The target is a DUF507 domain-containing protein from unclassified Nitrospirota.

Target sequence: MRVSRGFVRHAAQLLVGSLQKKGMIEPPGDPGAVAGAVEKAMIDDLSVEDRLNAEVREILKAYEAEIERGRLDYHTLFSKTKQKLARERNLVL

Starting antibody Fv, numbered sequentially along each chain: VH: EVQLVESGGALVQPGRSLRLSCAASGFTFGDYQMHWVRQAPGKGLEWVSGIYSGSIYIGYADSVKGRFTISRDNAKNSLYLQVNSLRAEDTALYYCVKFVLTFSYYSGELISEAYWGQGTLVTVSS VL: DIVMTQFPLSLPVTPGEPASISCRSSQSSTNPLLKIDVDWYLQKPGQSPQLLIYLDSNRSSGVPDRFSGSGSGTDFTLKISRVEAEDVGVYYCMQEVYGTTFGQGTRLEIK

Predicted complex (target, then binder):
């Protein structure tokens, strides 16, 4: 499920604040920089799947004519292609 | 819970038309491809048509191409099949079906699910 | 167009005995993205079909482990290690790489 960047930013700020209150991290000299680094890490992780989806769409363009004629099932090809790419790149297993 | 409820089946004369409906609930309807599958009395399953969510791809079995039109209304969570120029061989129980093959990015597994309605009966008889 | 052919079409079985149903596709592909695998459905009398096995060998949720599946190339098999009375119905293989195609069905009955 895709989440907004605004949601991720807010979640990162809440996480950093909670860790600071619990004494698990030192107060930063620049509070926004720590929250910004956490936000970037969260965005990068969520963006991997979005980039994977986009790459799958690019690969499936080669089959577009047969899919439009009903000879190949897009949904099945999408899911199988996505699994193949994720495994080849060690993104899950 | 996923539910699919078909309606609109009737007894009609050859050459007539019907509009079949499928009311969907329990999932985000607009995100999923949907299908019609029919079963003539005492016979096997036959895929009829499908309509895809992430693109405008629509498919028809050769036996119904040109006579049947699949459509959907995502605001009403409804799938439709307009069945025109009906023939005796179109007599069947028509099922609304959700076929799903999902890749879980988290688990790395492909998971298949299928949800079928109860069917709506179309009988074409002189 | 791809054809899925099932054997046998009728399968009478004594309760407690094993059963095996075969399905064969009319085509295959060396392209891994176009590799055919099958799903198996059971339609019990008076009911809508229910998914048993997907992608050749994976049991759907709630399906007993006496059901197993396998596939290689164009040949696919559903096995029931010990048939029970509740297993009566018509079994269909299905593929969805090349459109959506069902086999003609195998009627399993208790002797």

All structures and binding effects described here are computed predictions, not measurements.

## Mutant 1: heavy-chain Phe103Glu

Q: Phe103, in CDR-H3, rests against target Lys82, Gln83 and Ala86. If the parent, initially the starting design, acquires Phe103Glu, which way does predicted binding move?

A: Sharply downward, and the parent stays. The mutant cannot be placed reliably on the target. A carboxylate probably cannot replace the ring's broad nonpolar surface, even with a lysine nearby.

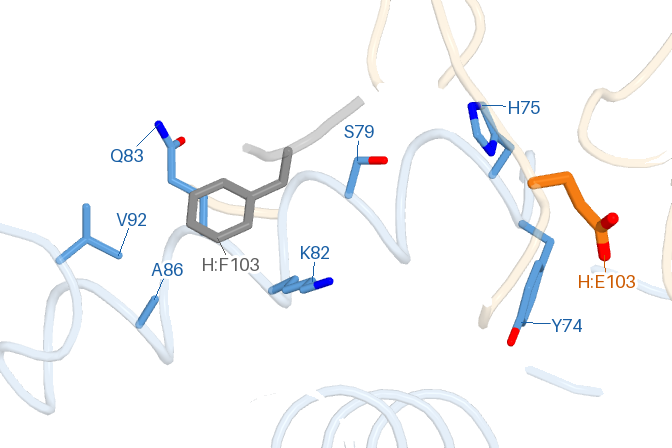
Heavy-chain Phe103Glu laid onto the parent's pose near target Lys82, Gln83 and Ala86, with the old side chain gray, the new one orange and target residues blue. Here and below, any dashes link polar atoms that lie close in one sampled model; the description keeps to bonds found in a majority of the models.

## Mutant 2: heavy-chain Leu101Thr

Q: Leu101, in CDR-H3, lies against target Thr76 and Ser79 and makes backbone hydrogen bonds to His75 and Ser79. Does Leu101Thr retain less predicted affinity than the parent?

A: Yes, it retains less and is dropped. Its placement is uncertain, but the shorter, more polar threonine probably covers this helix less well.

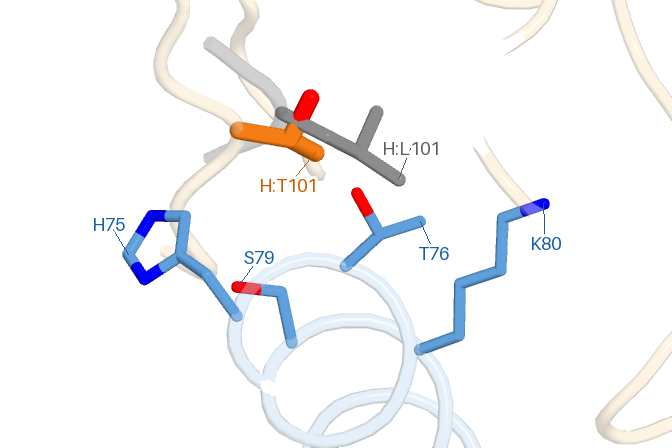
Heavy-chain Leu101Thr with target His75, Thr76, Ser79 and Lys80.

## Mutant 3: heavy-chain Leu110Tyr

Q: Leu110, in CDR-H3, nestles against target Ser79, Lys80 and Gln83. What is the predicted verdict on Leu110Tyr?

A: Strongly detrimental, so the parent stands. No dependable binding arrangement emerges. Tyrosine may be too bulky for a space that suits leucine.

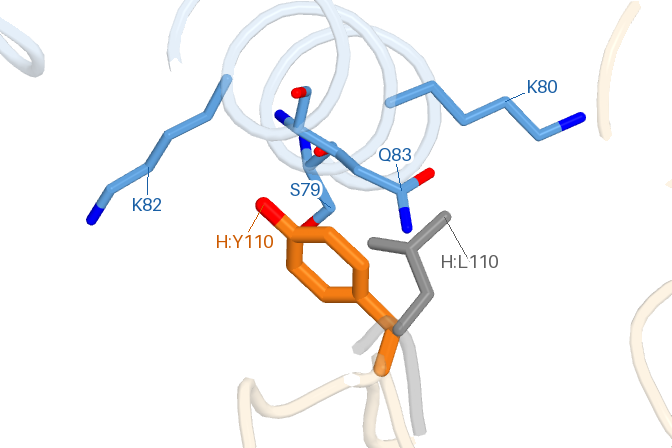
Heavy-chain Leu110Tyr laid onto the parent's pose near target Ser79, Lys80 and Gln83.

## Mutant 4: heavy-chain Tyr52Glu, light-chain Val97Leu

Q: Tyr52, in CDR-H2, has no consistent target contact, while Val97, in CDR-L3, hydrogen-bonds backbone to backbone with target Asp73. Would swapping the parent for this mutant improve predicted binding?

A: Yes, an improvement, and it becomes the parent. Leu97 keeps the backbone bond and reaches target Leu72, Thr76 and Leu77, while Glu52 only grazes His75. Added hydrophobic burial is a plausible cause, though neither mutation is tested alone.

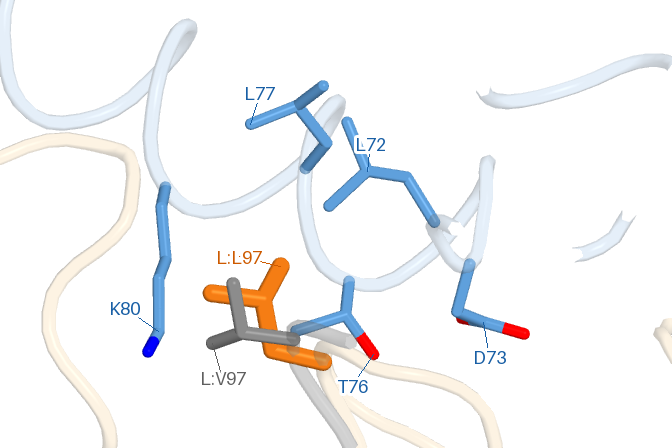
Light-chain Val97Leu with target Leu72, Asp73, Thr76 and Leu77.

## Mutant 5: heavy-chain Tyr105Val, light-chain Lys35Gln

Q: Tyr105, in CDR-H3, touches target Leu91 and Leu93 and pairs with the Leu93 backbone. Lys35, in CDR-L1, makes a backbone hydrogen bond to target Lys80. Might this mutant be expected to bind more poorly?

A: No; it should bind better, and it is the new parent. Val105 keeps the backbone pairing and touches target Glu49 and Leu93. Gln35 merely brushes Lys80, against which heavy-chain Leu101 and light-chain Asp37 now settle. Removing a positive charge near that lysine may help, but the mutations' effects cannot be separated.

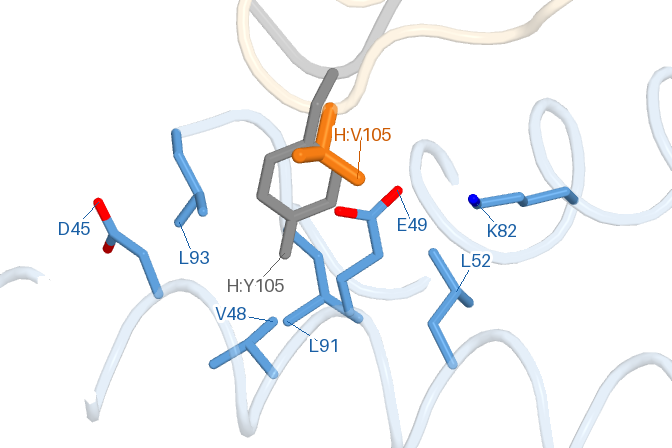
Heavy-chain Tyr105Val with target Glu49, Leu52, Leu91 and Leu93.

## Mutant 6: heavy-chain Leu101Thr, light-chain Asn31Ser

Q: Leu101 now covers target Thr76, Ser79 and Lys80, and Asn31, in CDR-L1, hydrogen-bonds to target Tyr63. How should this mutant rank against the parent in predicted binding?

A: Below the parent, which is kept. Thr101 retains only a backbone bond to Ser79, and Ser31 hardly reaches Tyr63. Both side chains seem too short. Leu101Thr also hurts alone in mutant 2, so serine's share is unknown.

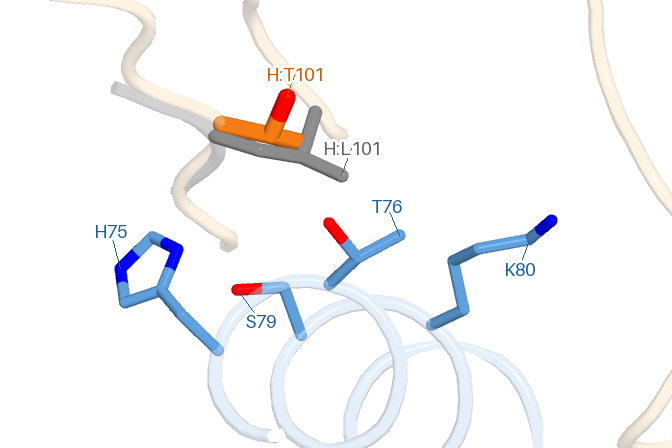
Heavy-chain Leu101Thr with target Thr76, Ser79 and Lys80.

## Mutant 7: heavy-chain Tyr106Glu, light-chain Gly99Ser

Q: Tyr106, in CDR-H3, leans on target Leu93, and Gly99, in CDR-L3, skims target Arg71 and Asp73. If the parent acquires both mutations, which way does predicted binding move?

A: Far downward, so neither is kept. Ser99 hydrogen-bonds to the target Gly70 backbone, but Glu106 loses contact and heavy-chain Val105 loses its backbone pairing with Leu93. A loosened hold on the target's tail may be responsible, although serine could also strain its loop.

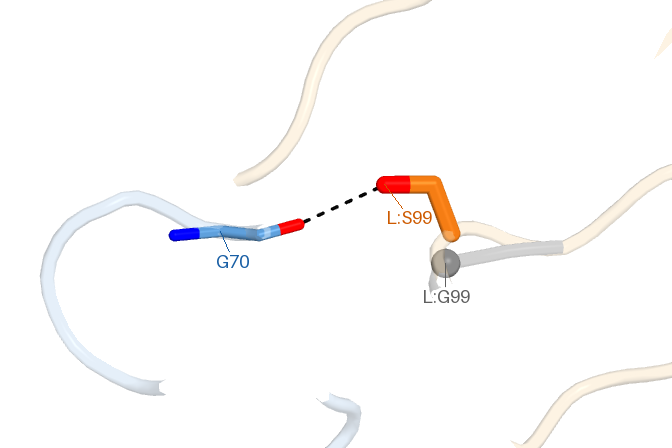
Light-chain Gly99Ser with target Gly70.

## Mutant 8: light-chain Glu96Thr

Q: Glu96, in CDR-L3, touches target Thr76 and makes a backbone hydrogen bond to it. Does Glu96Thr retain less predicted affinity than the parent?

A: No, about the same, and the parent stays. Thr96 keeps the backbone bond and adds a side-chain hydrogen bond to Thr76. Elsewhere, new backbone bonds appear while heavy-chain Glu109 loses a salt bridge to target Arg87, so gains and losses may cancel.

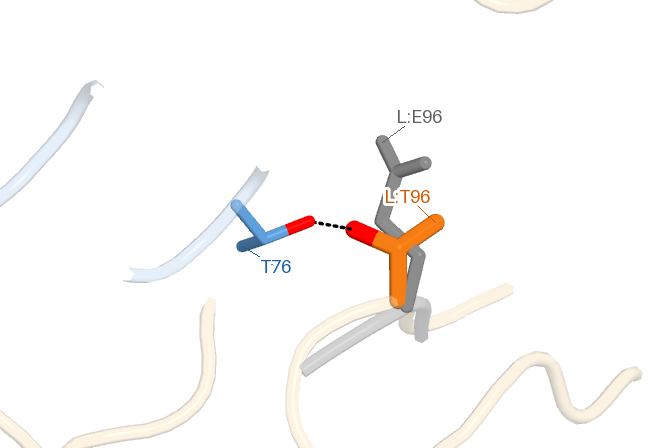
Light-chain Glu96Thr with target Thr76.

## Mutant 9: heavy-chain Val105Leu

Q: Val105 touches target Glu49 and Leu93 and pairs with the Leu93 backbone. What is the predicted verdict on Val105Leu?

A: Essentially neutral, so valine remains. Leucine keeps these interactions and also reaches target Leu91. The shared backbone pairing may matter more than extra reach.

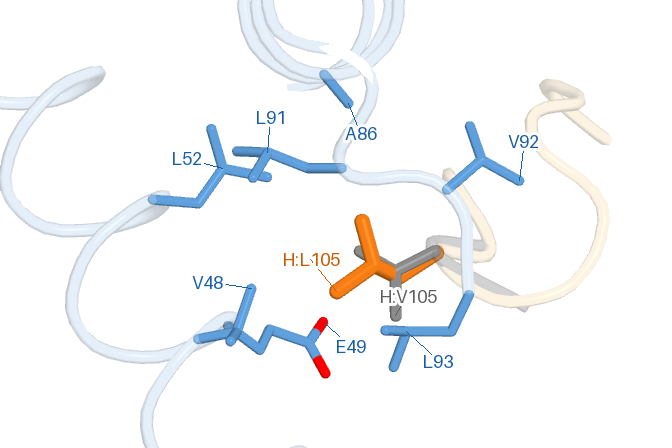
Heavy-chain Val105Leu with target Glu49, Leu91 and Leu93.

## Mutant 10: heavy-chain Val105Phe, light-chain Tyr98Met

Q: Val105 sits by target Glu49 and Leu93, and Tyr98, in CDR-L3, rests on target Leu72. Would swapping the parent for this mutant improve predicted binding?

A: No, it is a large setback and is dropped. Phe105 adds contact with target Leu52 and Leu91, but Met98 only grazes Arg71 and Leu72, and light-chain Asn31 and Leu34 lose target Tyr63. Light-chain losses may outweigh the added contact, though either mutation could be responsible.

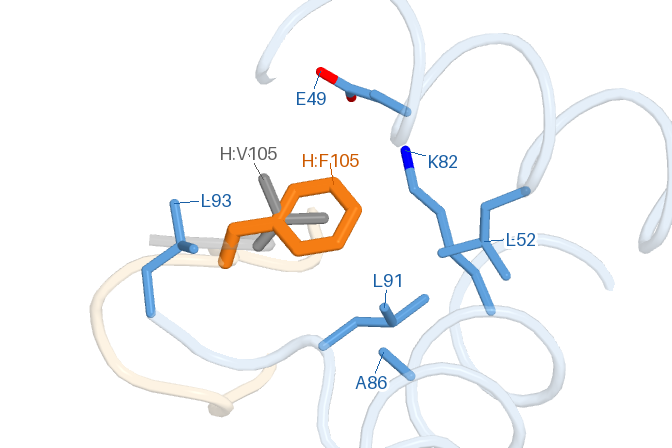
Heavy-chain Val105Phe with target Glu49, Leu52, Leu91 and Leu93.

## Mutant 11: light-chain Leu55Met

Q: Leu55, in CDR-L2, brushes target Lys80. Might Leu55Met be expected to bind more poorly?

A: No; binding should be similar, and the parent stays. Methionine lies against Lys80 and light-chain Gln35 gains a backbone bond to it, but light-chain Asp37 loses its packing there. This looks like an even trade.

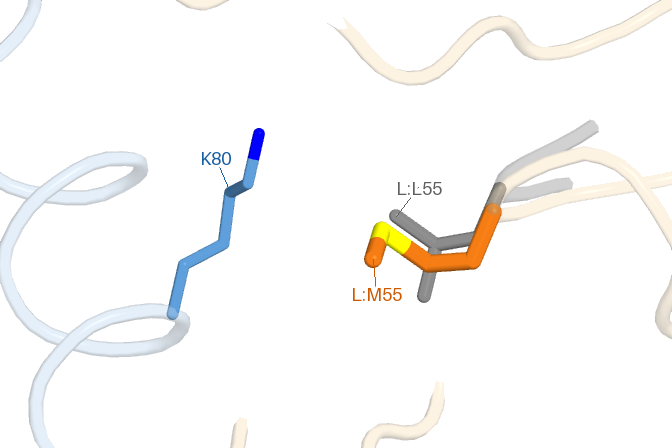
Light-chain Leu55Met with target Lys80.

## Mutant 12: heavy-chain Phe103Gln, light-chain Gly99Asp

Q: Phe103 covers target Lys82, Gln83 and Ala86, while Gly99 skims target Arg71 and Asp73. How should this mutant rank against the parent in predicted binding?

A: Far below the parent, which stands. The complex cannot be modelled with confidence. Losing the ring may hurt, as in mutant 1, and Asp99 could be repelled by target Asp73, but neither explanation is tested separately.

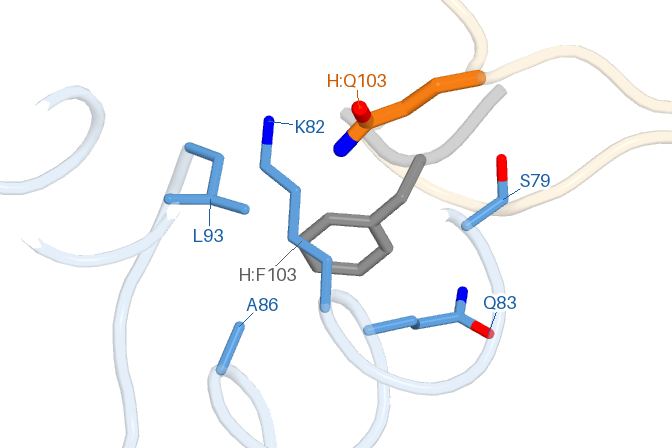
Heavy-chain Phe103Gln with target Lys82, Gln83 and Ala86.

## Mutant 13: heavy-chain Glu52Leu, light-chain Leu97Met

Q: Glu52 grazes target His75, and Leu97 fits against target Leu72, Thr76 and Leu77 while bonding to the Asp73 backbone. If the parent acquires both mutations, which way does predicted binding move?

A: Steeply downward, so both are discarded. Met97 keeps the backbone bond but trades Leu77 for Lys80, and neither Leu52 nor heavy-chain Gln33 holds target His75. Poorer hydrophobic fit, lost histidine contact or both may account for the fall.

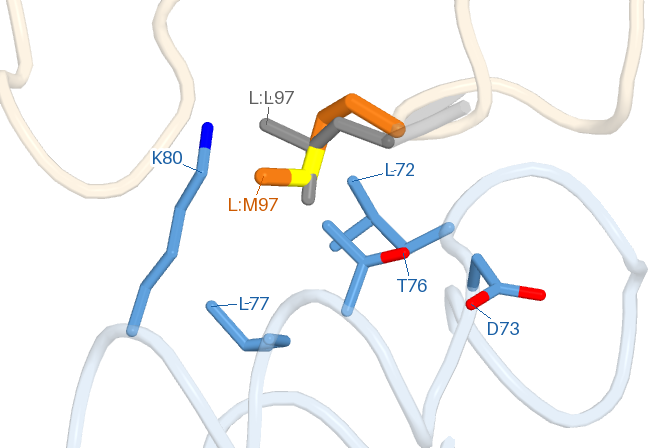
Light-chain Leu97Met with target Leu72, Asp73, Thr76, Leu77 and Lys80.

## Mutant 14: light-chain Asn31Asp

Q: Asn31 hydrogen-bonds to target Tyr63. Does Asn31Asp retain less predicted affinity than the parent?

A: No, it holds more and becomes the parent. Asp31 keeps the bond and also lies against Tyr63. Nearby, light-chain Leu34 regains target Leu77 and Gln35 bonds to Lys80, though the heavy-chain Glu109 bridge to Arg87 is lost. A carboxylate probably accepts the tyrosine's hydrogen bond more strongly than an amide does.

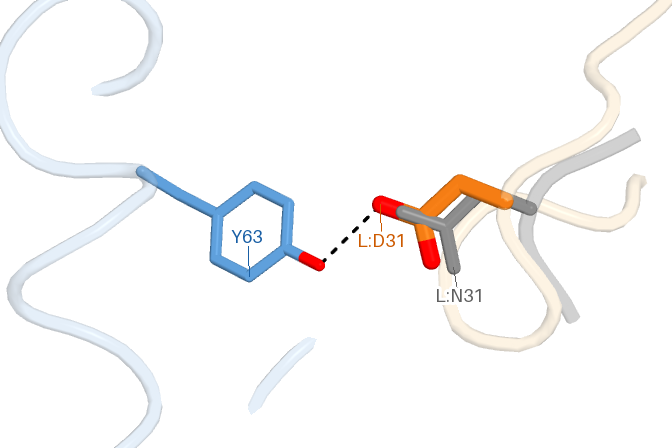
Light-chain Asn31Asp with target Tyr63.

## Mutant 15: heavy-chain Ser104Gly

Q: Ser104, in CDR-H3, has no lasting contact with the target. What is the predicted verdict on Ser104Gly?

A: Strongly detrimental, so serine stays. Glycine makes no steady contact either, yet the antibody repositions and heavy-chain Leu101 loses its packing against target Thr76, Ser79 and Lys80. Glycine's flexibility may unsettle the loop that presents the contact residues.

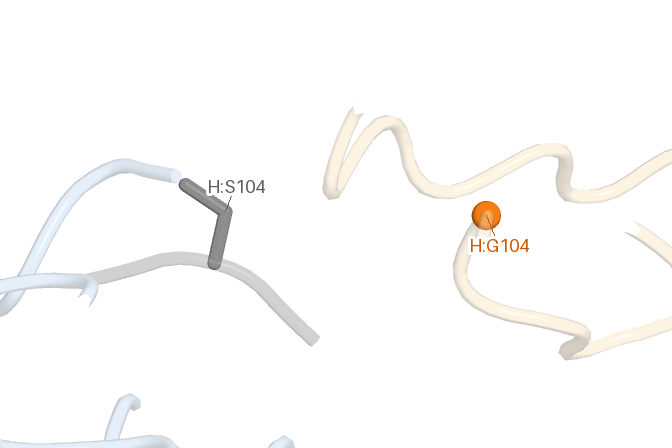
Heavy-chain Ser104Gly, with the parent laid onto the new pose and no target residue close enough to draw.

## Mutant 16: heavy-chain Gln33Lys

Q: Gln33, in CDR-H1, rests against target His75. Would swapping the parent for Gln33Lys improve predicted binding?

A: No, it is a large setback, and the parent stays. Lysine forms a salt bridge with target Asp73, but the antibody moves: heavy-chain Tyr57 leaves Tyr74, and Leu101 loses its packing against Thr76 and Ser79. The new charge pair seems to cost more than it supplies.

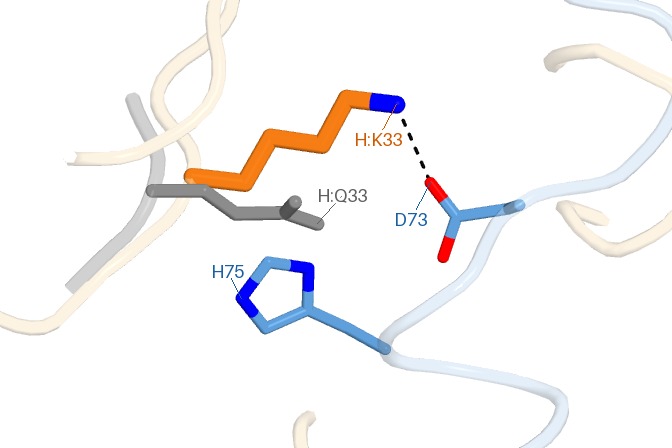
Heavy-chain Gln33Lys with target Asp73 and His75.

## What the predictions favor

The best design is mutant 14, carrying heavy-chain Tyr52Glu and Tyr105Val and light-chain Asn31Asp, Lys35Gln and Val97Leu. It is predicted to bind far better than the start, and its interface is modelled with moderate confidence.

Final sequence: VH: EVQLVESGGALVQPGRSLRLSCAASGFTFGDYQMHWVRQAPGKGLEWVSGIESGSIYIGYADSVKGRFTISRDNAKNSLYLQVNSLRAEDTALYYCVKFVLTFSVYSGELISEAYWGQGTLVTVSS VL: DIVMTQFPLSLPVTPGEPASISCRSSQSSTDPLLQIDVDWYLQKPGQSPQLLIYLDSNRSSGVPDRFSGSGSGTDFTLKISRVEAEDVGVYYCMQELYGTTFGQGTRLEIK

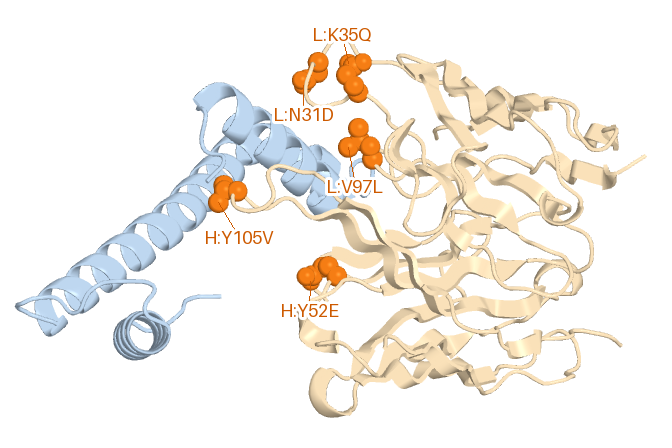
The final complex, with the target pale blue, the binder pale orange and side chains that differ from the start as orange spheres.

Along the target helix from Thr76 to Ala86, the predictions favor well-fitted nonpolar side chains: heavy-chain Leu101, Phe103 and Leu110. At the target's Leu93 tail, they favor backbone pairing from heavy-chain position 105, where valine and leucine serve equally, with Tyr106 alongside.

On the light chain, they favor Asp31 as an acceptor for target Tyr63. The best design also sets Leu34, Leu97 and Tyr98 against the hydrophobic patch around target Leu72, and places acidic Asp37 and neutral Gln35 by target Lys80.

They disfavor threonine at heavy-chain 101, polar replacements for Phe103, tyrosine at 110, glycine at 104 and lysine at 33. Light-chain Gly99 is safest left alone, though it is only changed alongside other mutations. An added hydrogen bond or salt bridge offers no predicted advantage when established packing is lost with it.